# Variants of a minibinder against an invasion associated locus B family protein

The target is an invasion associated locus B family protein from Sphingomonadaceae.

Target sequence: MAVAAEPSAAPPHERHGDWEVVCAVAGKATKCSAVQRQATTATSGHEMQRVLAMELVAVPDGAVGTLLTPFGVDLASGLVLKLNTSGPPLPFKTCLPSGCVVPLQFGKEAVRSLRKETLLRISFVTAGDGRRIDLPVSLKGLGQALDRAGVLAGTSR

Starting binder sequence: MTLREALEIAKKALEHPERITEEEARRKLDALGETSDMAFMYHAMVEDLEEGGATRERLVIYLEAFVAIYERFPD

Modelled complex:
């Protein structure tokens, strides 16, 4: 019985809760990370460009990543993360065509919290009217996505 | 080559960004992508360059951006 793997045996995309493992090839290396994209700016009359994306990768000392925000942000005010308590404002480093970038770095204790908690909030200020925007980022599945990304990246080396 | 080594090479070249050729910028961006653990940002750059063109100027802008982003990551 040639258990011919059905065409449905192509699981290229792994989703863990609200997080996805995204892999890309860079040169000879395959890199994988945990990513959450939010399309909550669902076509409410203002165009399609309101993508928030958060990428995280586990490293020996914790985790690193990037947060991509929509345009129209008061860069000087920075961005605040709130897991249980609010952290200090984080600087926007640059804006790319895909959005404005905030580098993220978490120590081991913070990663333990990210893996335990279910919700992270981000807060930033709009450039036009100075309003503070608060957006939720689900942490459901983040730990599994981080672990899986590490395994997949390890096999490319 | 490590990410730290790729960053130092890129930072040195960026002391004179006007001298960076298209081929050189591409090689340095590839090195950062190969040595970094970050997949999403590299992929987003590739998509943008495919859509808008990979001119020398745009490659140098991305090189500057990625150095600034990755420089803050631990070794």
């Amino acid at each position: 019985m040639a258990v011919a793997a059905e065409p449905s045996a192509a699981p290229p995309h792994e989703r863990h809760g609200d997080w996805e493992v995204v892999c890309a090839v860079a040169g000879k290396a395959t890199k994988c990370s945990a990513v959450q994209r939010q399309a909550t700016t669902a076509t409410s009359g203002h165009e399609m460009q309101r993508v928030l994306a958060m990428e995280l990768v586990a490293v020996p000392d914790g985790a690193v990543g990037t947060l991509l925000t929509p345009f129209g942000v008061d860069l000087a005010s920075g961005l605040v993360l709130k897991l249980n308590t609010s952290g200090p404002p984080l600087p926007f480093k640059t804006c790319l065509p895909s959005g404005c970038v905030v580098p993220l770095q978490f120590g081991k204790e913070a990663v333990r919290s990210l893996r335990k908690e279910t919700l992270l909030r981000i807060s930033f200020v709009t450039a036009g009217d100075g309003r503070r925007i608060d957006l939720p980022v689900s942490l459901k599945g983040l730990g599994q996505a981080l672990d899986r990304a590490g395994v997949l990246a390890g096999t490319s080396r | 080559m490590t990410l730290r080594e790729a960053l130092e090479i890129a930072k040195k070249a960026l002391e004179h960004p006007e001298r960076i050729t298209e081929e050189e910028a591409r090689r340095k961006l590839d090195a950062l992508g190969e040595t970094s653990d970050m997949a999403f940002m590299y992929h987003a750059m590739v998509e943008d360059l495919e859509e808008g063109g990979a001119t020398r100027e745009r490659l140098v802008i991305y090189l500057e951006a990625f150095v600034a982003i990755y420089e803050r990551f631990p070794d």

All structures and outcomes here are computed predictions, plausible but untested by experiment.

1. The first mutant combines E34->A and A39->L. Binder E34 lies against target A26 and G27, and binder A39 against target K31 and C32. The mutant ranks far lower than the starting design, which remains the incumbent. No reliable bound structure emerges. Shortening one side chain and enlarging the other may spoil the fit around target K31, but their effects cannot be separated.

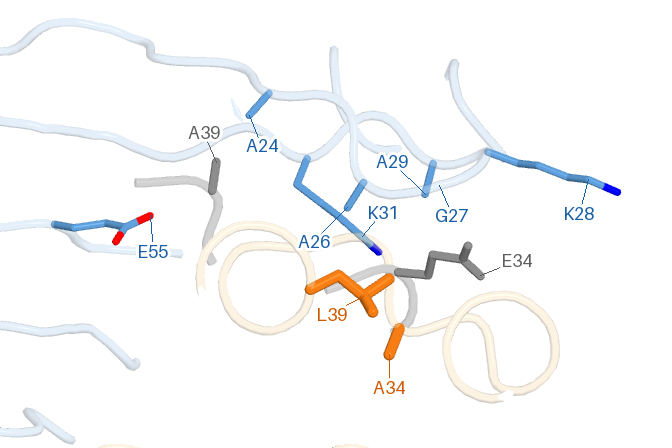
E34->A and A39->L overlaid on the earlier pose near target A26, G27 and K31, with old side chains gray, new ones orange and target residues blue. Dashes in these pictures mark polar contacts in a single prediction; the discussion ignores those that don't recur across predictions.

2. H43->L changes a residue in binder helix 3 that only grazes target A24. Predicted binding is improved, and this mutant becomes the incumbent. The leucine now packs against A24, whose methyl group probably suits a nonpolar neighbor better than a polar histidine ring.

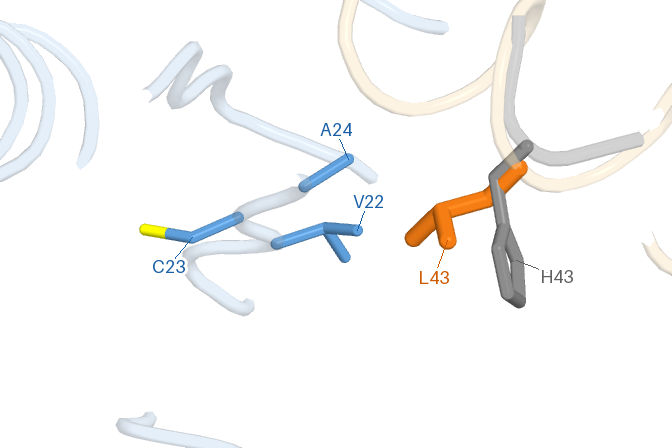
H43->L beside target V22, C23 and A24.

3. Y62->D and A65->I both fall in binder helix 4, where the tyrosine rests on target L96 and the alanine brushes target T94 and L96. The pair is predicted to be strongly deleterious. The binder cannot be placed with confidence, perhaps because a charge is unwelcome beside L96, or because isoleucine needs more room than alanine.

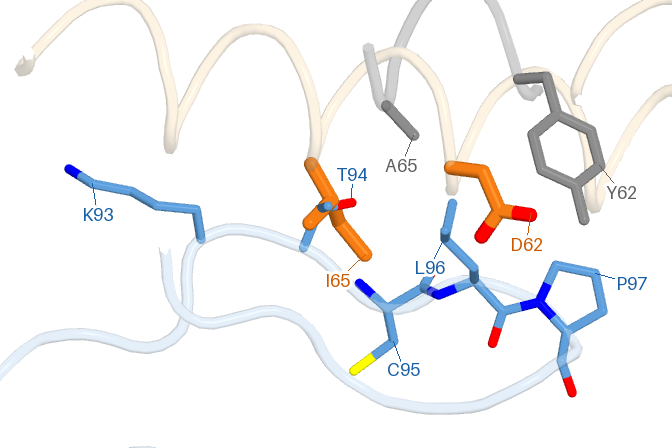
Y62->D and A65->I overlaid on the earlier pose near target T94, L96 and P97.

4. D37->G alters a binder loop residue that touches target V57, while A44->E alters a helix 3 residue with no steady partner. This mutant comes out far ahead in the prediction, and both edits are carried forward. Binder E44 forms a salt bridge with target R50, the glycine only skims the target, and binder S36 loses its backbone hydrogen bond to target K31. The new charge pair may explain the gain, as may removing a carboxylate from beside a valine; neither edit is tested alone.

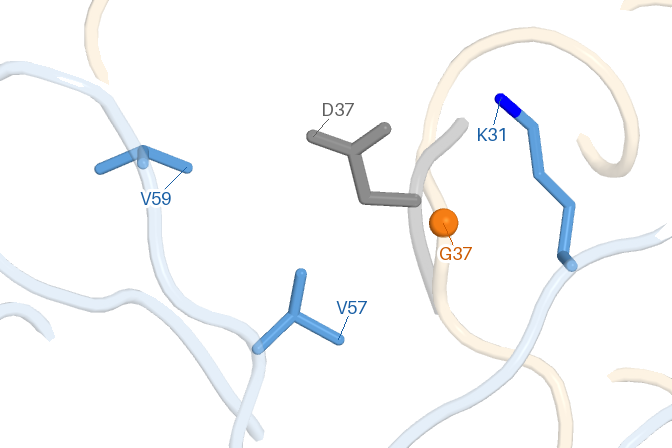
D37->G near target K31, V57 and V59.

5. Next come D30->N and M45->Y. Binder D30, in helix 2, touches target G27, whereas binder M45 has no lasting target contact. The mutant underperforms badly in silico and yields no dependable complex. The lost charge could matter, or the rigid tyrosine ring could disturb the binder's own packing.

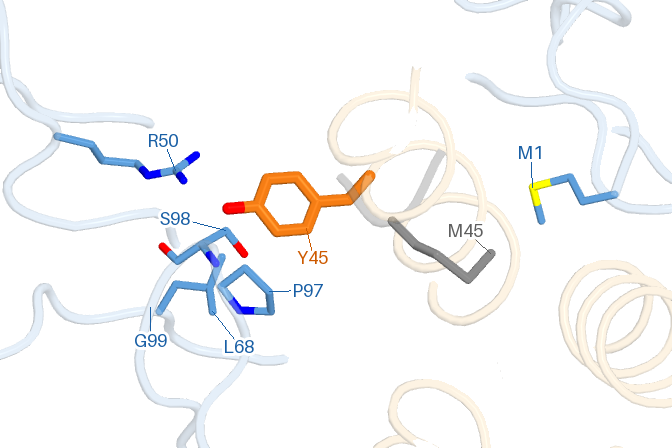
M45->Y overlaid on the earlier pose near target R50, L68 and P97.

6. E34->R is paired with G37->E. Binder E34 lies along target A26, G27 and A29 and hydrogen bonds to the backbone of target K28; binder G37 sits lightly near target E55 and V57. Predicted binding is sharply reduced. The arginine makes only glancing contact, and although the new glutamate reaches V57, binder M38 loses its packing on target V57 and V64. One reading is that arginine is poorly matched to a stretch of target carrying K28 and K31, though an acid at binder position 37 may also be costly.

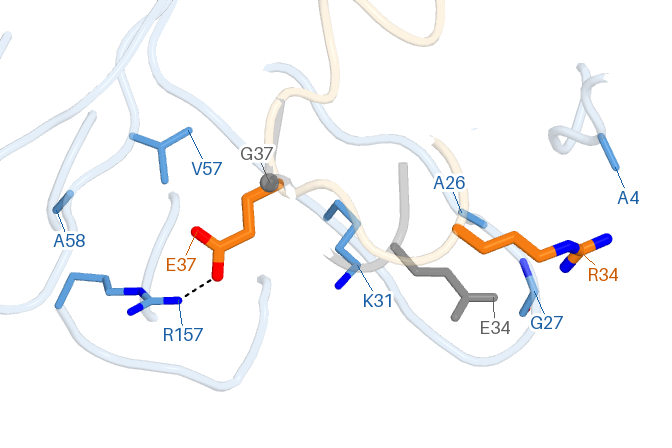
E34->R and G37->E near target A26, G27, K31 and V57.

7. This mutant carries A39->G and F73->I. Binder A39 nestles against target C23, K31 and C32, and binder F73, in the terminal loop, covers target V64 and G65. It ranks far below the incumbent. Glycine gives up the alanine's packing and its backbone hydrogen bond to target E55, while isoleucine keeps V64 but misses G65. Both smaller side chains probably leave the surface less well filled.

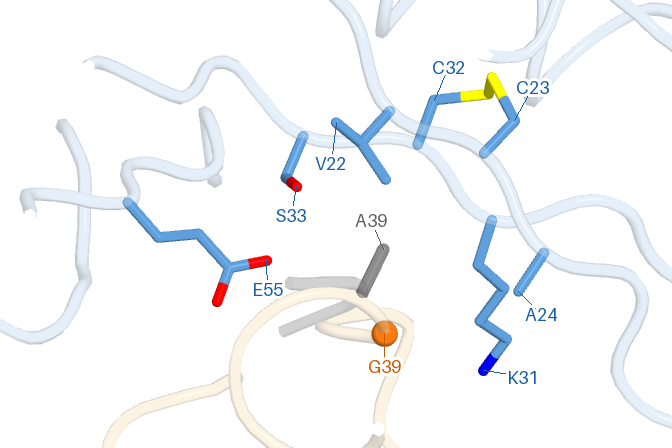
A39->G among target C23, K31, C32 and E55.

8. The single edit M38->Q replaces a binder loop residue lying across target E55, V57, V64 and G65. It is predicted to be highly deleterious, and no convincing binding mode remains. Glutamine is close to methionine in length, so the likely problem is its polar amide on a patch lined by valines.

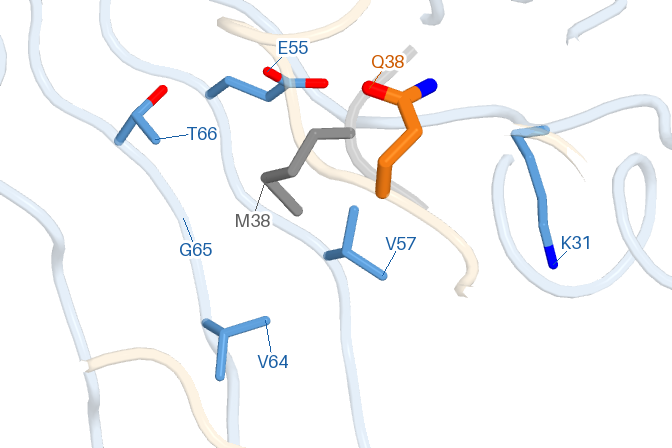
M38->Q overlaid on the earlier pose near target E55, V57, V64 and G65.

9. R26->W changes a residue in binder helix 2 that scarcely reaches target M1. The mutant falls far behind in the prediction, with its placement on the target uncertain. So faint an original contact does not explain the loss.

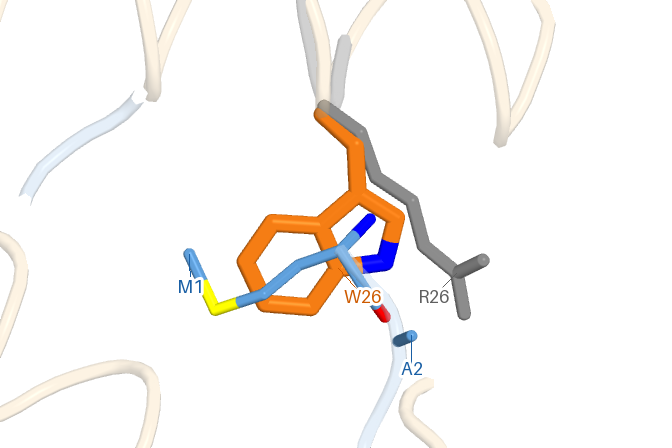
R26->W overlaid on the earlier pose near target M1 and A2.

10. Y42->W and F73->M replace two aromatic binder residues, the first touching target A26 and the second target V64 and G65. Together they rank much lower than the incumbent, and no trustworthy complex is obtained. Tryptophan may be too broad for its site, or methionine a poor substitute for a flat ring.

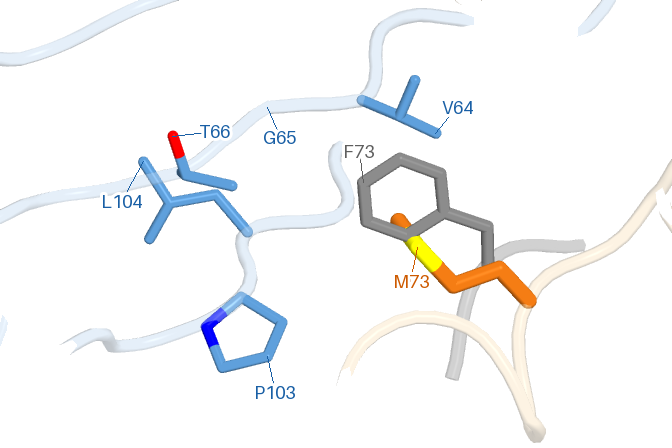
F73->M overlaid on the earlier pose near target V64, G65 and P103.

11. F73->L, made alone, exchanges the binder's ring over target V64 and G65 for a branched aliphatic group. Predicted binding is greatly reduced, and the binder finds no well-defined position. Since leucine is also nonpolar, the reach or flatness of phenylalanine appears to matter.

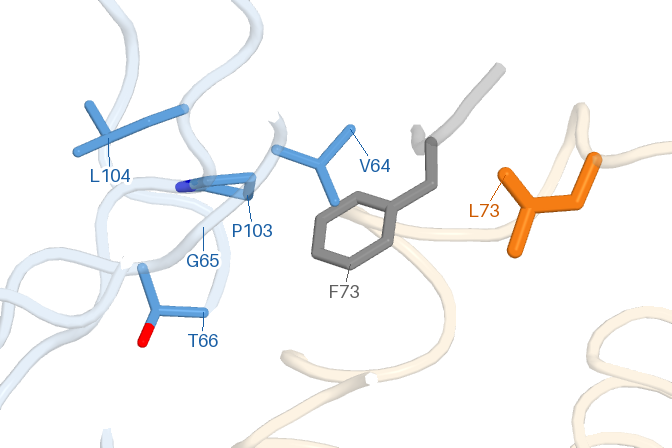
F73->L overlaid on the earlier pose near target V64, G65 and L104.

12. L49->W enlarges a residue in binder helix 3 that has no consistent contact with the target. The mutant underperforms by a wide margin in silico and has no reliable docked arrangement. Interface contacts offer no explanation, though the large indole might disrupt packing between the binder's helices.

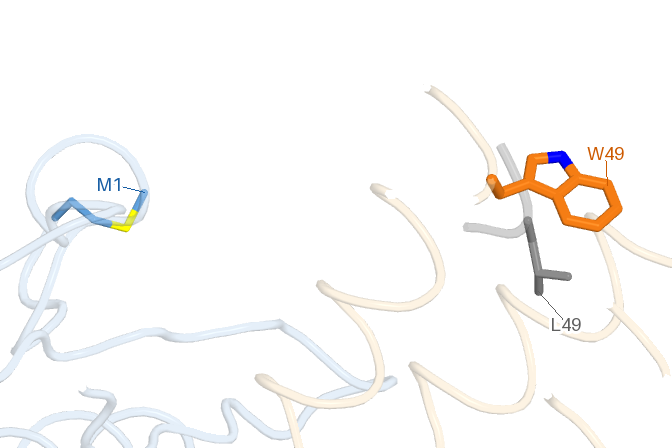
L49->W shown with target M1.

13. R26->Q accompanies M38->L. Binder R26 only brushes target M1, while binder M38 spans target E55, V57, V64 and G65. The combination comes out far behind in the prediction, leaving the bound structure unresolved. Branched leucine may not follow the surface as flexible methionine does, but the edit at position 26 could also be responsible.

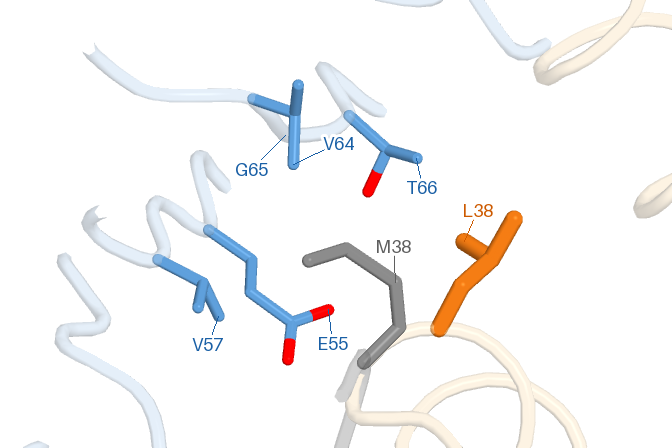
M38->L overlaid on the earlier pose near target E55, V57 and V64.

14. R72->D reverses the charge of a binder loop residue that lies against target K93 and P103. The mutant outperforms the incumbent by a large margin in silico and takes its place. Binder D72 gives up those contacts and makes a backbone hydrogen bond with target Q105. The arginine had held its positive charge close to that of K93, so relief of this repulsion is a likely reason for the gain, along with the new bond.

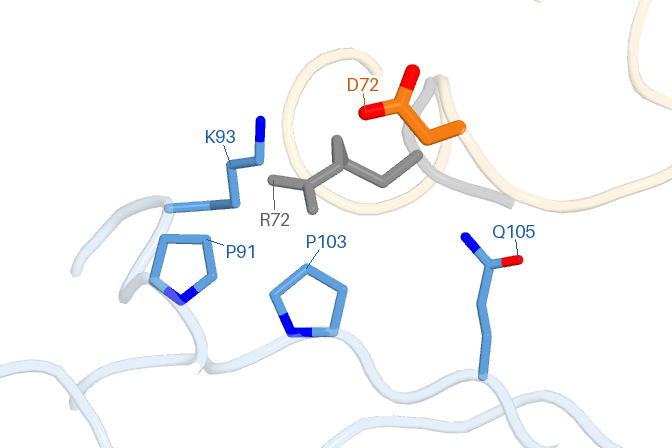
R72->D near target K93, P103 and Q105.

15. E34->M and A39->W are made together. Binder E34 now touches target A26 and A29, and binder A39 still meets target C23, K31 and C32. This mutant ranks lower. The methionine contacts A26 and K31 but lacks the glutamate's backbone hydrogen bond to K31. The tryptophan lies on target A24, while binder Y42 and L43 lose their contacts with A26 and A24, suggesting that the large ring displaces its neighbors.

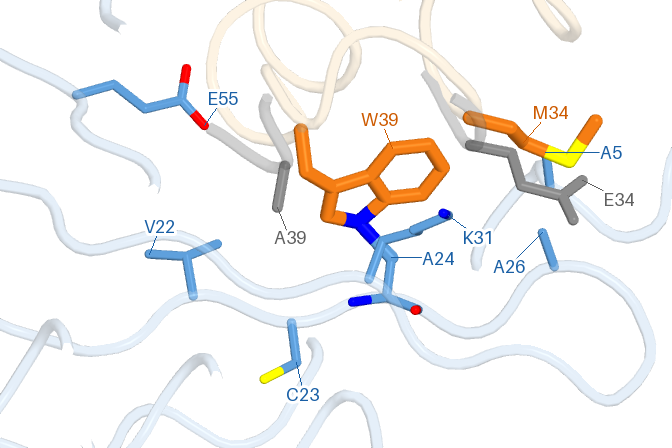
E34->M and A39->W near target C23, A24, A26 and K31.

16. A39->S adds a hydroxyl to the small binder side chain facing target C23, K31 and C32. The edit is predicted to be neutral and is not retained. Serine hydrogen bonds to the backbone of target V22 and S33 and to the S33 side chain, packs against target C23 and A24, and preserves the backbone bond with target E55. The new bonds may only repay the cost of stripping water from the hydroxyl.

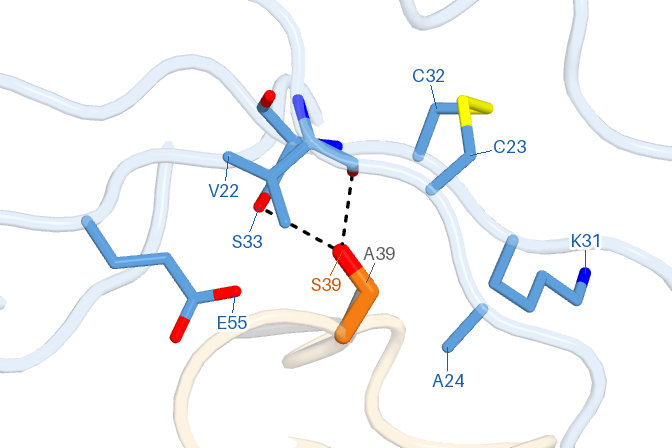
A39->S among target V22, C23, S33 and E55.

17. F73->L is tried again, now in the binder carrying D72, where the phenylalanine still covers target V64 and G65. Predicted binding is reduced. Leucine makes only loose contact with that patch, binder D72 loses its bond to target Q105, and binder I69 parts from target P103. The ring therefore seems to help seat the whole end of the binder.

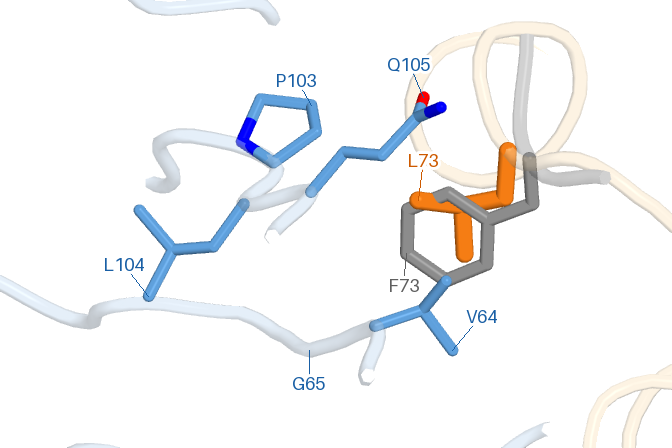
F73->L near target V64, G65, P103 and Q105.

18. Y62->L and F66->W alter neighboring turns of binder helix 4, where the tyrosine presses on target L96 and the phenylalanine just reaches it. The mutant ranks far lower. Tryptophan now packs against L96, but the leucine hardly touches it, and binder I69 loses target P103. Added bulk at position 66 apparently cannot replace the ring at 62, and may itself shift the helix.

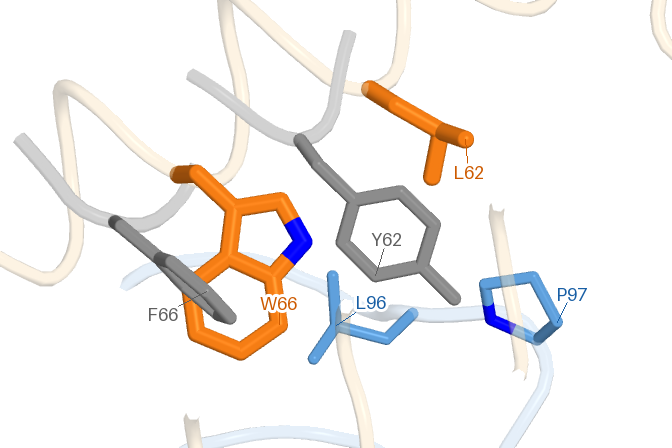
Y62->L and F66->W beside target L96 and P97.

19. F40->N is combined with A65->T. Binder F40 sits among target V35, R37, A53, E55 and L68, and binder A65 lightly touches target T94 and L96. The pair is predicted to be severely deleterious, with no credible complex. A small polar amide probably cannot fill the ring's largely nonpolar site, although the threonine may contribute.

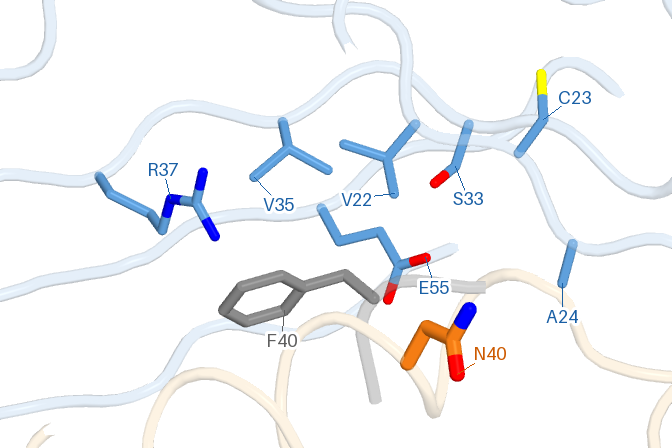
F40->N near target V35, R37 and E55.

The best design overall is mutant 14, which carries D37->G, H43->L, A44->E and R72->D. It ranks far higher than the starting design, and its interface is predicted with confidence.

Final binder sequence: MTLREALEIAKKALEHPERITEEEARRKLDALGETSGMAFMYLEMVEDLEEGGATRERLVIYLEAFVAIYEDFPD

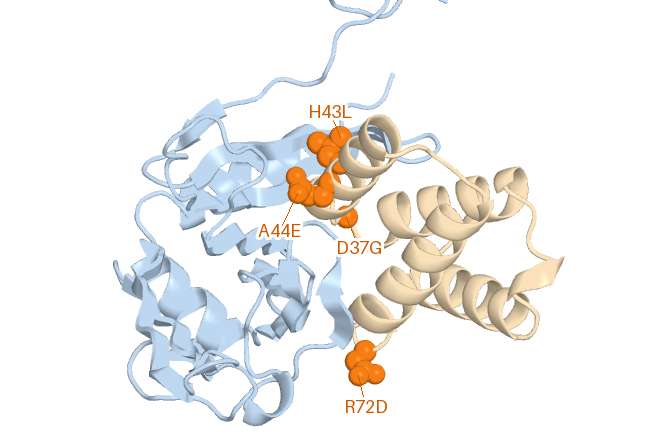
The final complex, with the target pale blue, the binder pale orange and side chains that differ from the start as orange spheres.

The predictions favor a binder that lays residues 38 to 41 against the target's strands, with backbone hydrogen bonds to target E55. Within this segment they favor methionine at 38 over target V57 and V64, a small alanine or serine at 39, and phenylalanine at 40 against target V35, A53 and L68. Nonpolar packing extends outward through binder L43 on target A24, binder Y62 on target L96 and binder F73 on target V64 and G65. The evidence for F40 and Y62, and for keeping binder E34 and Y42 beside target A26, comes only from paired edits.

At the rim, the predictions favor charges that suit the target's basic residues: aspartate in place of arginine at binder position 72, near target K93, and glutamate at binder position 44 opposite target R50, tested together with glycine at 37. They disfavor a polar amide at binder position 38, an aliphatic replacement for the ring at 73, and tryptophan at 26 or 49, even though those last two positions make little contact with the target.